The target is a DUF1150 family protein from Rhodobacterales.

Target sequence: MAEPRETRIDQIDQVPRIVYVRAVDKAALPQDLQEATADIPAPYSLHAPDGERLAIVRDQKLAFLLARQNDLTPVYVN

Starting antibody Fv, numbered sequentially along each chain: VH: QVQLVQSGAEVKKPGSSVKVSCKASGYTFKEYVIHWVRQAPGQGLEWMGEINLGLNSTDYNQRFKGRVTITADESTSTAYMELSSLRSEDTAVYYCARSLGGVPSGMDIWGQGTLVTVSS VL: DIVMTQTPLSLSVTPGQPASISCRSSQSVTDDDGHSYLHWYLQKPGQSPQLLIYEGSKRYSGVPDRFSGSGSGTDFTLKISRVEAEDVGVYYCMQDLQPPHTFGQGTKLEIK

The two are predicted to dock like this:
Amino acid sequence: MAEPRETRIDQIDQVPRIVYVRAVDKAALPQDLQEATADIPAPYSLHAPDGERLAIVRDQKLAFLLARQNDLTPVYVN
Amino acid sequence: QVQLVQSGAEVKKPGSSVKVSCKASGYTFKEYVIHWVRQAPGQGLEWMGEINLGLNSTDYNQRFKGRVTITADESTSTAYMELSSLRSEDTAVYYCARSLGGVPSGMDIWGQGTLVTVSS
Amino acid sequence: DIVMTQTPLSLSVTPGQPASISCRSSQSVTDDDGHSYLHWYLQKPGQSPQLLIYEGSKRYSGVPDRFSGSGSGTDFTLKISRVEAEDVGVYYCMQDLQPPHTFGQGTKLEIK
């Protein structure tokens, strides 16, 4: 597990922790995730600025809620 | 095949700590939440807490606040639960279980359980 | 905490007969969009729990169609249309709308 951002001594500024909310292309997911999302018509994902997927969420509303609950600032992207 | 394999049974003295491991295989470990659930002999299920690897966050049942620490090592696909200041009422089977993060649809895969016995 | 209350706590059923288990939550576990954060598990003797029904009514992969879930809000029901010997165990409802996630007390199903 990577250390939480707050525990790194070399990070001295408070910056918004932005995550991007994007609709998921289910066909592009690994097979285990395609199976896990089969009954979700339009899932969304949260992404770090470097593109790393952090979570898959049932819908856009939950994506924003989950981000806020984790002190992240969600931004919708196409 | 998807599975969660837990470490073996432990016998502990009151006041000590125990750390149970849960090794995941067969799926994209980072995308799932790992939960810890315990069951005392003859009793029901009790949720202890969870770790969401993608969001790097933990959440704990307040009944265990201060005594439970949940961690994970992504490189080995292994989650851990440590319970400190053990007492006899902590004797239980401890399970790990997964759910898809951000899709609260229950815990679909469970580990085999780890019996922790706390006795003098 | 959301309290989950199951009835009955014990059930003895003749093979081939139906069974019904009720789960009531202390507050709604169904959101504004109609999604129910209510799941059913079976723990067979000596085994880990296994997911049967998720989101109130959806059968998990591999679960026989004699199992069905219904309900919304605070009242949910698990039904087994024809009980078989392999259905013996303890049934739990569980909510994951908000932490702490909580289980019902369990309903022990036995064959008479």
């Amino acid at each position: 597990m990577a250390e939480p951002r707050e525990t790194r001594i070399d990070q001295i500024d408070q910056v918004p922790r932005i995550v991007y909310v994007r609709a998921v292309d289910k066909a592009a997911l690994p097979q285990d995730l395609q199976e896990a999302t089969a009954d979700i018509p339009a899932p969304y994902s949260l992404h770090a600025p470097d593109g790393e997927r952090l979570a898959i969420v049932r819908d856009q509303k939950l994506a924003f809620l989950l981000a806020r609950q984790n002190d992240l600032t969600p931004v919708y992207v196409n | 095949q998807v599975q969660l394999v837990q470490s073996g049974a432990e016998v502990k003295k009151p006041g000590s700590s125990v750390k149970v491991s849960c090794k995941a295989s067969g799926y994209t470990f980072k995308e799932y939440v790992i939960h810890w659930v315990r069951q005392a002999p003859g009793q029901g299920l009790e949720w202890m807490g969870e770790i969401n690897l993608g969001l790097n966050s933990t959440d704990y049942n307040q009944r265990f606040k201060g005594r439970v620490t949940i961690t994970a090592d992504e490189s080995t696909s292994t989650a851990y639960m440590e319970l400190s200041s053990l007492r006899s009422e902590d004797t239980a089977v401890y399970y790990c279980a997964r759910s898809l993060g951000g899709v609260p649809s229950g815990m679909d895969i469970w580990g085999q359980g780890t019996l922790v016995t706390v006795s003098s | 905490d959301i309290v989950m209350t199951q009835t009955p706590l014990s059930l003895s059923v003749t093979p081939g007969q139906p069974a019904s288990i009720s789960c009531r939550s202390s507050q709604s576990v169904t959101d504004d969009d109609g999604h129910s954060y209510l799941h059913w598990y079976l723990q067979k003797p000596g085994q880990s729990p296994q997911l049967l029904i998720y989101e109130g009514s959806k059968r998990y992969s591999g679960v026989p169609d004699r199992f069905s879930g219904s309900g919304s809000g605070t009242d949910f029901t698990l039904k087994i249309s024809r009980v078989e010997a392999e259905d013996v165990g303890v049934y739990y409802c569980m909510q994951d709308l908000q932490p702490p996630h909580t289980f019902g007390q369990g309903t022990k199903l036995e064959i008479k």

All structures and effects on binding described here are inferred by computation, not measured.

## Mutant 1

With VH Gly54Arg and VL Asp32Leu installed, the antibody is predicted to be an inferior binder to the starting design, which is the first baseline. VH Gly54 only grazes target Leu54, and VL Asp32 has no lasting contact. The mutant cannot be placed reliably on the target. Arginine may be too large for the space around the glycine, but the effects of the two mutations cannot be separated. Neither is kept.

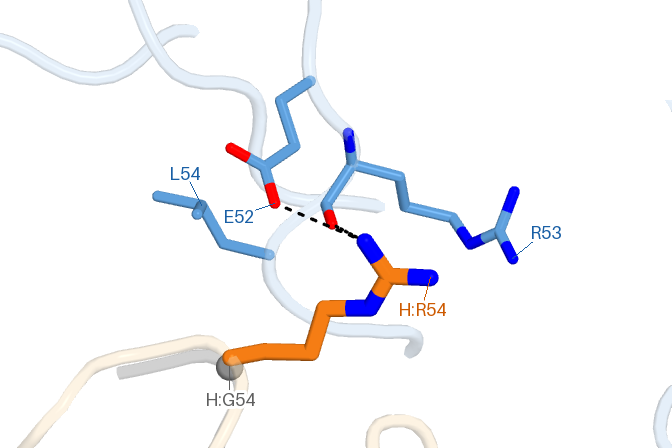
VH Gly54Arg near target Glu52, Arg53 and Leu54, with the old side chain in gray, the new one in orange and target residues in blue. Here and below, any dashes link polar atoms that lie close in one sampled model; a bond that most other predictions lack is treated as absent in the text.

## Mutant 2

VH Leu55Val is expected to lower affinity for the target. This CDR-H2 leucine spans target Leu54, on a strand, and target Leu66 and Asn70, on a helix. Valine keeps the helix contacts and meets target Leu72, but loses the strand. The shorter side chain seems less able to bridge the patch, and leucine stays.

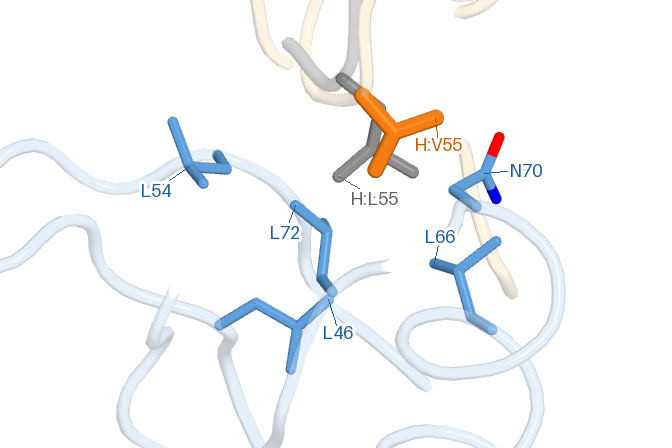
VH Leu55Val with target Leu54, Leu66, Asn70 and Leu72.

## Mutant 3

Combining VH Tyr32His, Gly54Met and Leu100Met with VL Lys58Tyr leaves the predicted hold on the target far looser. In the baseline, VH Tyr32 rests on target Leu33, VH Leu100 skims the same helix, and VL Lys58 pairs with target Asp39. The mutations remove that lysine's charge and again enlarge VH Gly54, but without a dependable model of the complex the cause remains open. The set is discarded.

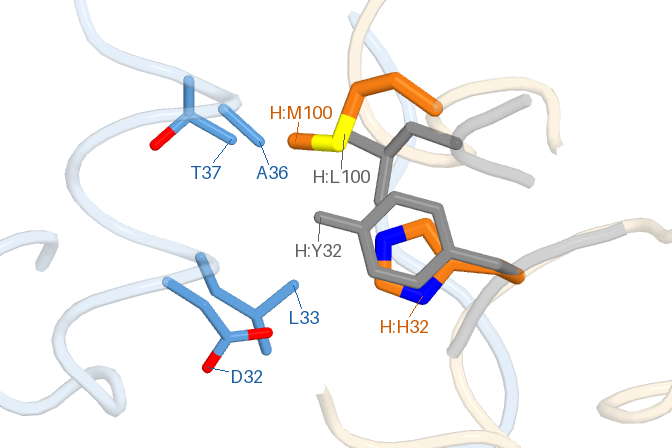
VH Leu100Met and Tyr32His, laid onto the baseline pose, beside target Asp32, Leu33, Ala36 and Thr37.

## Mutant 4

With VH Ile34Val and Asn52Ile in place, the binder is predicted to outperform the baseline. VH position 34 makes no persistent contact with either side chain, while VH position 52 trades a faint contact with target Leu54 for one with Leu66.

The clearer changes lie elsewhere. VH Thr28 settles against target Leu33 and VH Tyr32 hydrogen-bonds to target Asp32, although VL Tyr54 loses its packing against target Asp39 and VH Glu74 nears the like-charged target Glu52. The benefit may therefore be indirect, through the seating of the loops. This mutant becomes the baseline.

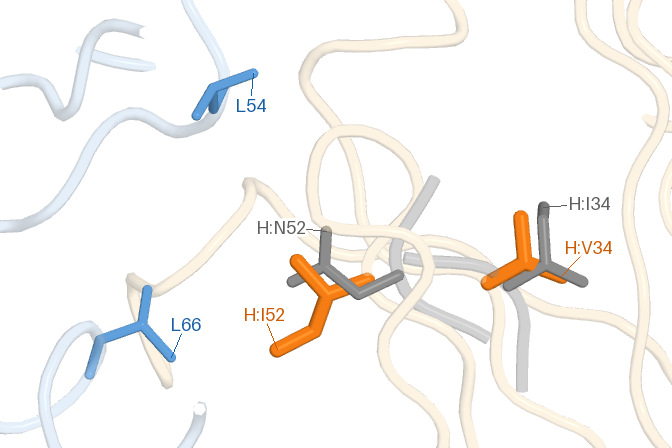
VH Asn52Ile and Ile34Val with target Leu54 and Leu66.

## Mutant 5

The short version for VH Gly54Tyr with Leu55Met: much worse predicted binding. In the baseline, the glycine lies just within reach of target Leu54, and the leucine presses on target Leu54 and Leu66. No trustworthy arrangement emerges for the mutant. An added ring beside a more flexible side chain may spoil this close fit, and neither mutation is retained.

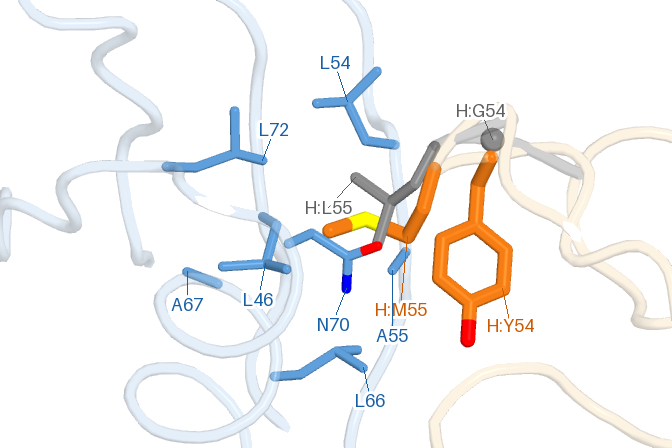
VH Leu55Met and Gly54Tyr near target Leu46, Leu54, Leu66, Asn70 and Leu72.

## Mutant 6

Where VH Glu31Asp, Asn56Gly, Gly101Leu and Val103Ile are made, the computed affinity climbs. VH Asp31 preserves the salt bridge to target Arg53, and VH position 56 remains out of contact. In CDR-H3, Leu101 gives target Leu66 a nonpolar partner as VH Leu55 lets go of it, while Ile103 keeps target Ile40 but loses Val57.

VH Gly102 also gains a backbone hydrogen bond with target Arg58, and VH Pro104 leans on that arginine. A better-seated CDR-H3 is a plausible explanation, though no single mutation can be credited. All four enter the baseline.

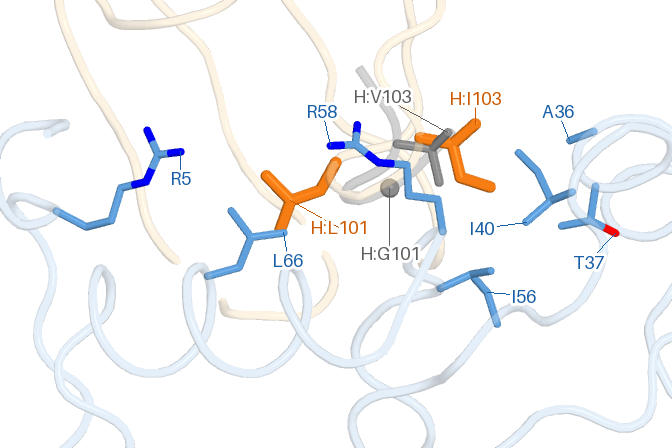
VH Val103Ile and Gly101Leu with target Ile40, Ile56, Arg58 and Leu66.

## Mutant 7

With VH Leu55Thr and VL Asp33Tyr installed, the antibody is expected to prove a far inferior binder. In the baseline, VH Leu55 lies against target Leu54, Asn70 and Leu72, and VL Asp33 forms a salt bridge with target Lys61, albeit close to target Asp59. The mutant's position on the target is unresolved. Losing nonpolar surface and an ion pair may outweigh any relief of repulsion. The baseline stands.

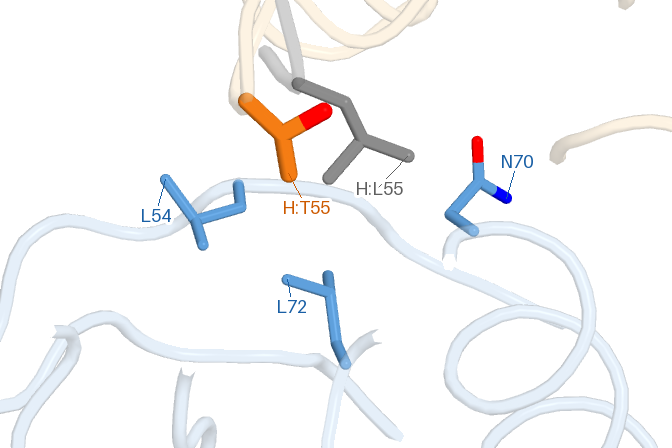
VH Leu55Thr with target Leu54, Asn70 and Leu72.

## Mutant 8

VH Leu101Arg is expected to lower affinity sharply. Arginine still lies against target Leu66, as leucine does, but the antibody shifts on the target. The likely difficulty is a charged group, which needs water or a polar partner, brought up to a hydrophobic surface. Keeping a contact does not ensure that its chemistry is suitable. Leucine is retained.

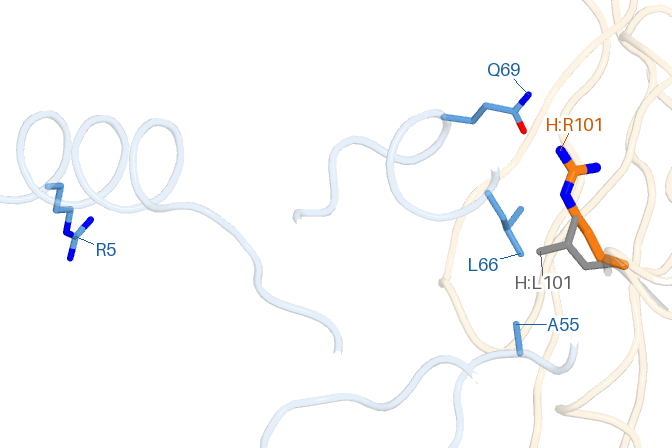
VH Leu101Arg with target Arg5, Ala55, Leu66 and Gln69.

## Mutant 9

VH Ile52Pro leaves the modelled hold on the target tighter than the baseline's. Isoleucine merely brushes target Arg5 and Asn70, and proline has no stable contact at all. Nearby, however, VH Leu55 gains a backbone hydrogen bond with target Leu54 and recovers target Leu66. VH Ile103 also regains target Val57.

In exchange, VH Ser57 loses its hydrogen bond to target Asn70, and VH Leu101 and Pro104 ease away from the target. Proline restricts the backbone, so it may hold CDR-H2 in a shape suited to the target strand. The mutation joins the baseline.

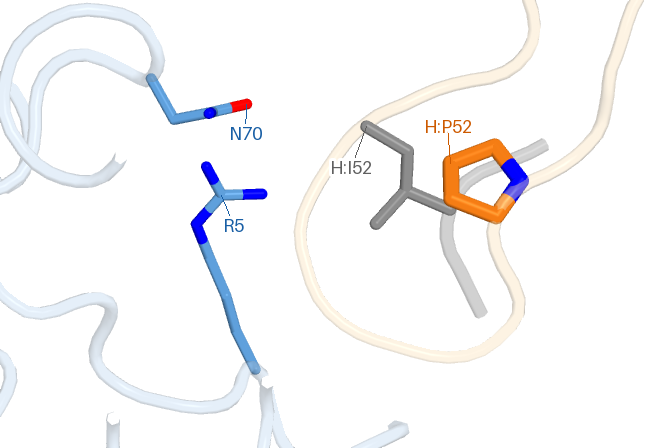
VH Ile52Pro with target Arg5 and Asn70.

## Mutant 10

With VH Leu55Phe in place, the binder is predicted to underperform the baseline. Phenylalanine keeps leucine's backbone hydrogen bond and packing partners, and extends to target Ile9, Leu46, Ala55, Ala67 and Leu72. Meanwhile, VH Lys30 comes close to the like-charged target Arg8. Crowding or repulsion may offset the wider contact, though the contacts alone do not settle this. Leucine stays.

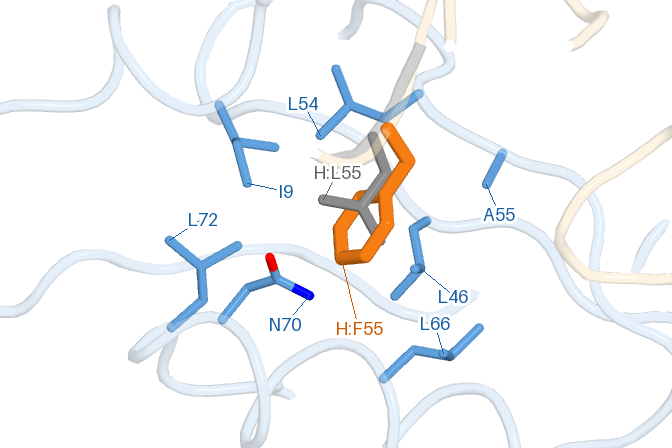
VH Leu55Phe among target Ile9, Leu46, Leu54, Leu66, Asn70 and Leu72.

## Mutant 11

For VH Gly26Arg, Tyr32Leu, Leu55Asp and Pro104Gly, the prediction in brief is much worse binding. In the baseline, VH Gly26 and Pro104 touch the target only lightly, whereas VH Tyr32 and Leu55 sit against target leucines. The mutant yields no convincing complex. A carboxylate facing target Leu54 and Leu66 is a natural suspect, but its effect is not isolated. All four mutations are dropped.

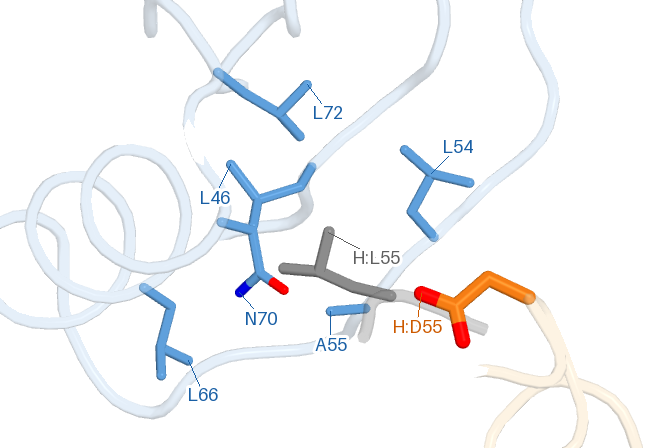
VH Leu55Asp, laid onto the baseline pose, with target Leu54, Leu66, Asn70 and Leu72.

## Mutant 12

Where VH Pro52Ile and VL Gln98Leu are made, predicted affinity slips. VL position 98 has no regular partner before or after. With isoleucine restored, much of the rearrangement in mutant 9 is undone: VH Leu55 loses its backbone bond to target Leu54 and its contact with Leu66, and VH Ile103 leaves target Val57. This supports a shaping role for the proline, which stays in an unchanged baseline.

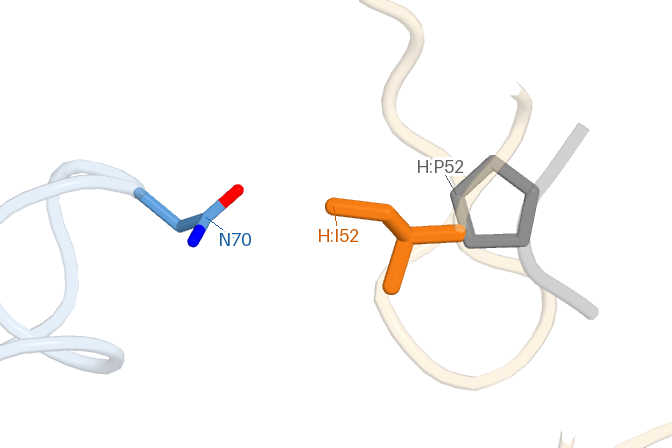
VH Pro52Ile with target Asn70.

## Mutant 13

With VL Thr30Asp installed, the antibody is predicted to be a roughly equivalent binder. Neither side chain at this CDR-L1 position engages the target consistently. VL Asp33 comes near the like-charged target Asp59, apparently at little cost. The mutation is not carried forward.

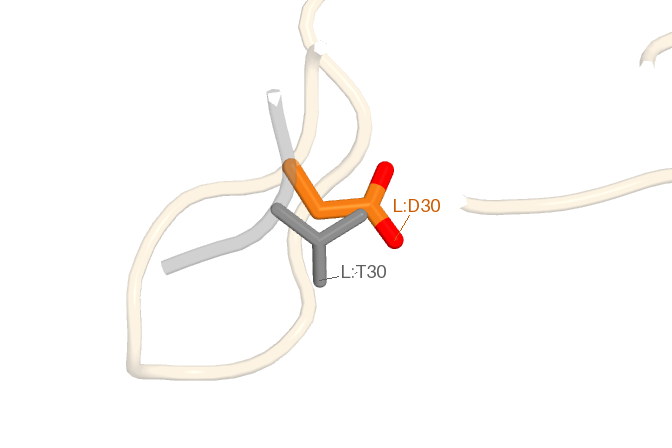
VL Thr30Asp, with no target residue near enough to appear.

## Mutant 14

VH Leu55Ile, Gly102Phe and Pro104Tyr, together with VL His35Asp, are expected to lower affinity greatly. VH Ile55 keeps leucine's contacts, and VH Tyr104 remains marginal. VH Phe102 reaches target Val57 and Leu66 but forfeits glycine's backbone bond to Arg58, although VH Ile103 gains a hydrogen bond to that residue.

VL Asp35 replaces histidine's hydrogen bond and packing with a salt bridge to target Arg58, while VL Asp31 loses its own. Reorganizing the network around this arginine may cost more than it returns. The set is rejected.

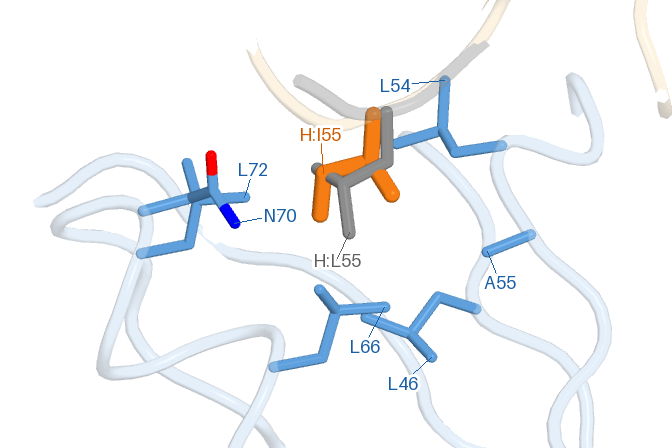
VH Leu55Ile with target Leu54, Leu66, Asn70 and Leu72.

## Mutant 15

VH Met107Lys with VL Val29Thr leaves the predicted hold on the target about as it was. Both mutations add polarity, but neither position has a sustained contact before or after, which fits the neutral result. The baseline keeps its methionine and valine.

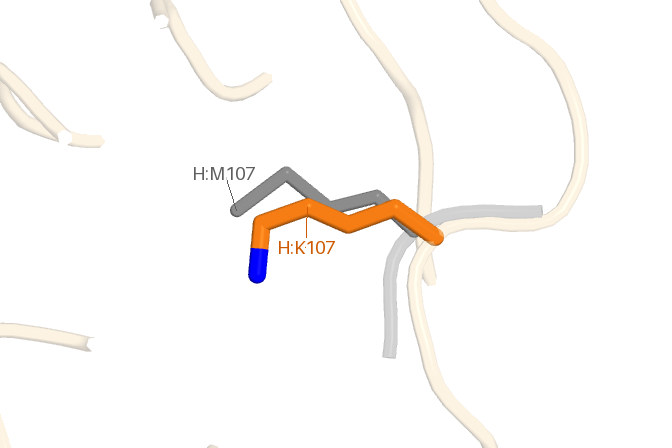
VH Met107Lys, with no target residue close enough to show.

## Mutant 16

With VH Thr58Arg and VL Pro99Phe in place, the binder is expected to fall short of the baseline. Neither original residue engages the target, nor does the new arginine. The CDR-L3 phenylalanine, however, meets target Ala2 and Pro4 and makes a backbone hydrogen bond to target Arg5.

The antibody moves, and VH Leu55 loses its backbone bond to target Leu54 and its contact with Asn70. The new contacts at the target's N terminus seem poor compensation, and both mutations are set aside.

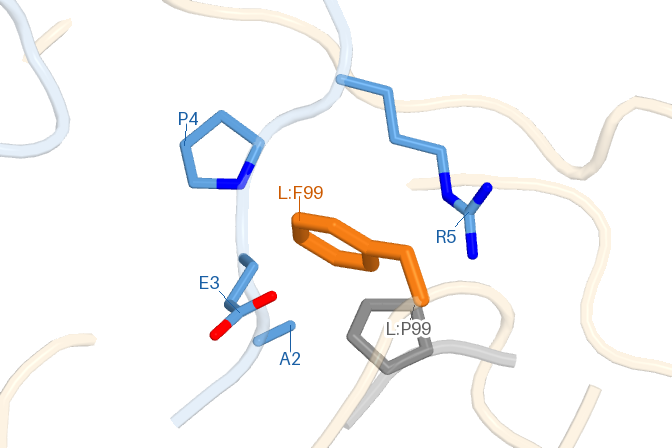
VL Pro99Phe with target Ala2, Glu3, Pro4 and Arg5.

## Mutant 17

The short version for VH Tyr27Trp with Gly102Asp: far weaker computed binding. Tryptophan rests on target Asp32, as tyrosine does. Aspartate forms a salt bridge and a hydrogen bond with target Arg58, but glycine's backbone-to-backbone bond disappears. The antibody is displaced, and the backbone bond between VH Leu55 and target Leu54 goes too. The new ion pair apparently cannot make up for these losses, and the baseline stands.

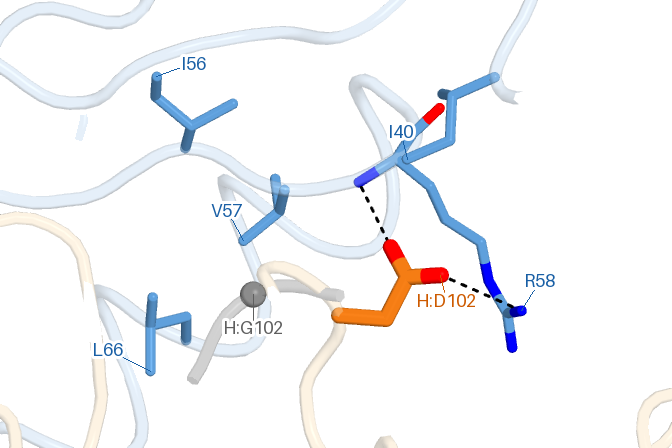
VH Gly102Asp with target Ile40, Ile56, Val57, Arg58 and Leu66.

## Mutant 18

Where VH Leu101Tyr and Ile103Val are made alongside VL Asp33Asn and Tyr54Phe, modelled affinity falls. VH Tyr101 turns a glancing contact into packing against target Ala55 and Leu66, plus a hydrogen bond to Asn70. However, VH Val103 keeps target Ile40 while losing Val57 and Arg58, VH Leu55 loses target Leu66, and neutral VL Asn33 gives up the salt bridge to target Lys61. VL position 54 stays peripheral. The losses plausibly exceed the gains, and none of the mutations is kept.

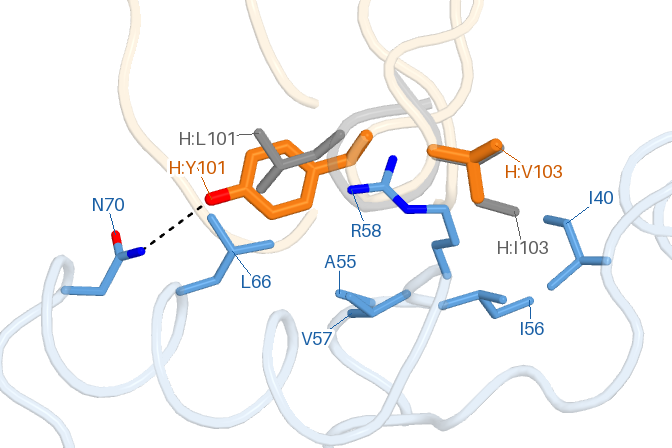
VH Ile103Val and Leu101Tyr with target Ile40, Ala55, Val57, Arg58, Leu66 and Asn70.

## The resulting design

The best design overall is mutant 9, which differs from the start by VH Glu31Asp, Ile34Val, Asn52Pro, Asn56Gly, Gly101Leu and Val103Ile. It is predicted to bind far better than the starting antibody, and its interface is modelled with moderate confidence.

Final sequence: VH: QVQLVQSGAEVKKPGSSVKVSCKASGYTFKDYVVHWVRQAPGQGLEWMGEIPLGLGSTDYNQRFKGRVTITADESTSTAYMELSSLRSEDTAVYYCARSLLGIPSGMDIWGQGTLVTVSS VL: DIVMTQTPLSLSVTPGQPASISCRSSQSVTDDDGHSYLHWYLQKPGQSPQLLIYEGSKRYSGVPDRFSGSGSGTDFTLKISRVEAEDVGVYYCMQDLQPPHTFGQGTKLEIK

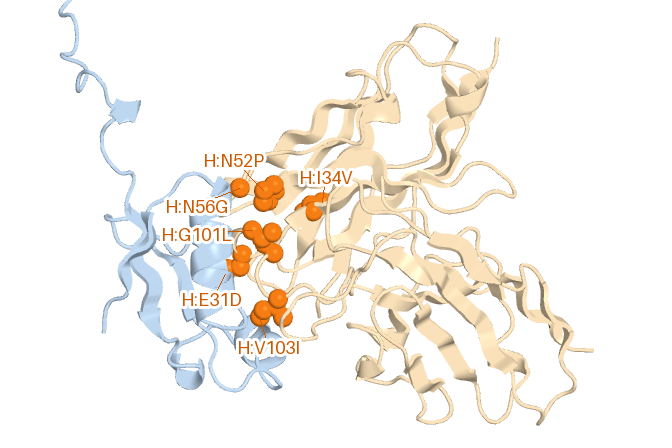
The final complex, with the target in pale blue, the binder in pale orange and side chains that differ from the start as orange spheres.

The predictions favor medium-sized hydrophobic side chains supported by backbone hydrogen bonds. VH Leu55 covers target Leu54, Leu66 and Asn70, while VH Ile103 covers target Ile40, Val57 and Arg58. The backbones of VH Leu55 and Gly102 pair with those of target Leu54 and Arg58, respectively, and proline at VH position 52 appears to help without contacting the target itself.

Around this core, the favored design offers complementary charges: VH Asp31 to target Arg53, VL Asp31 to target Arg58, and VL Asp33 to target Lys61. VL His35 and Tyr37 also hydrogen-bond to target Arg58. In CDR-H1, Tyr27 and Tyr32 lie against target Asp32 and Leu33, and Thr28 hydrogen-bonds to that aspartate.

The clearest things to avoid, from single mutations, are valine or phenylalanine at VH position 55 and arginine at VH position 101. The predictions also disfavor enlarging VH Gly54 or Gly102 and removing the charge of VL Asp33, although that evidence comes only from combined mutations. Overall, they favor preserving the fit of CDR-H2 and CDR-H3 over adding contacts that disturb it.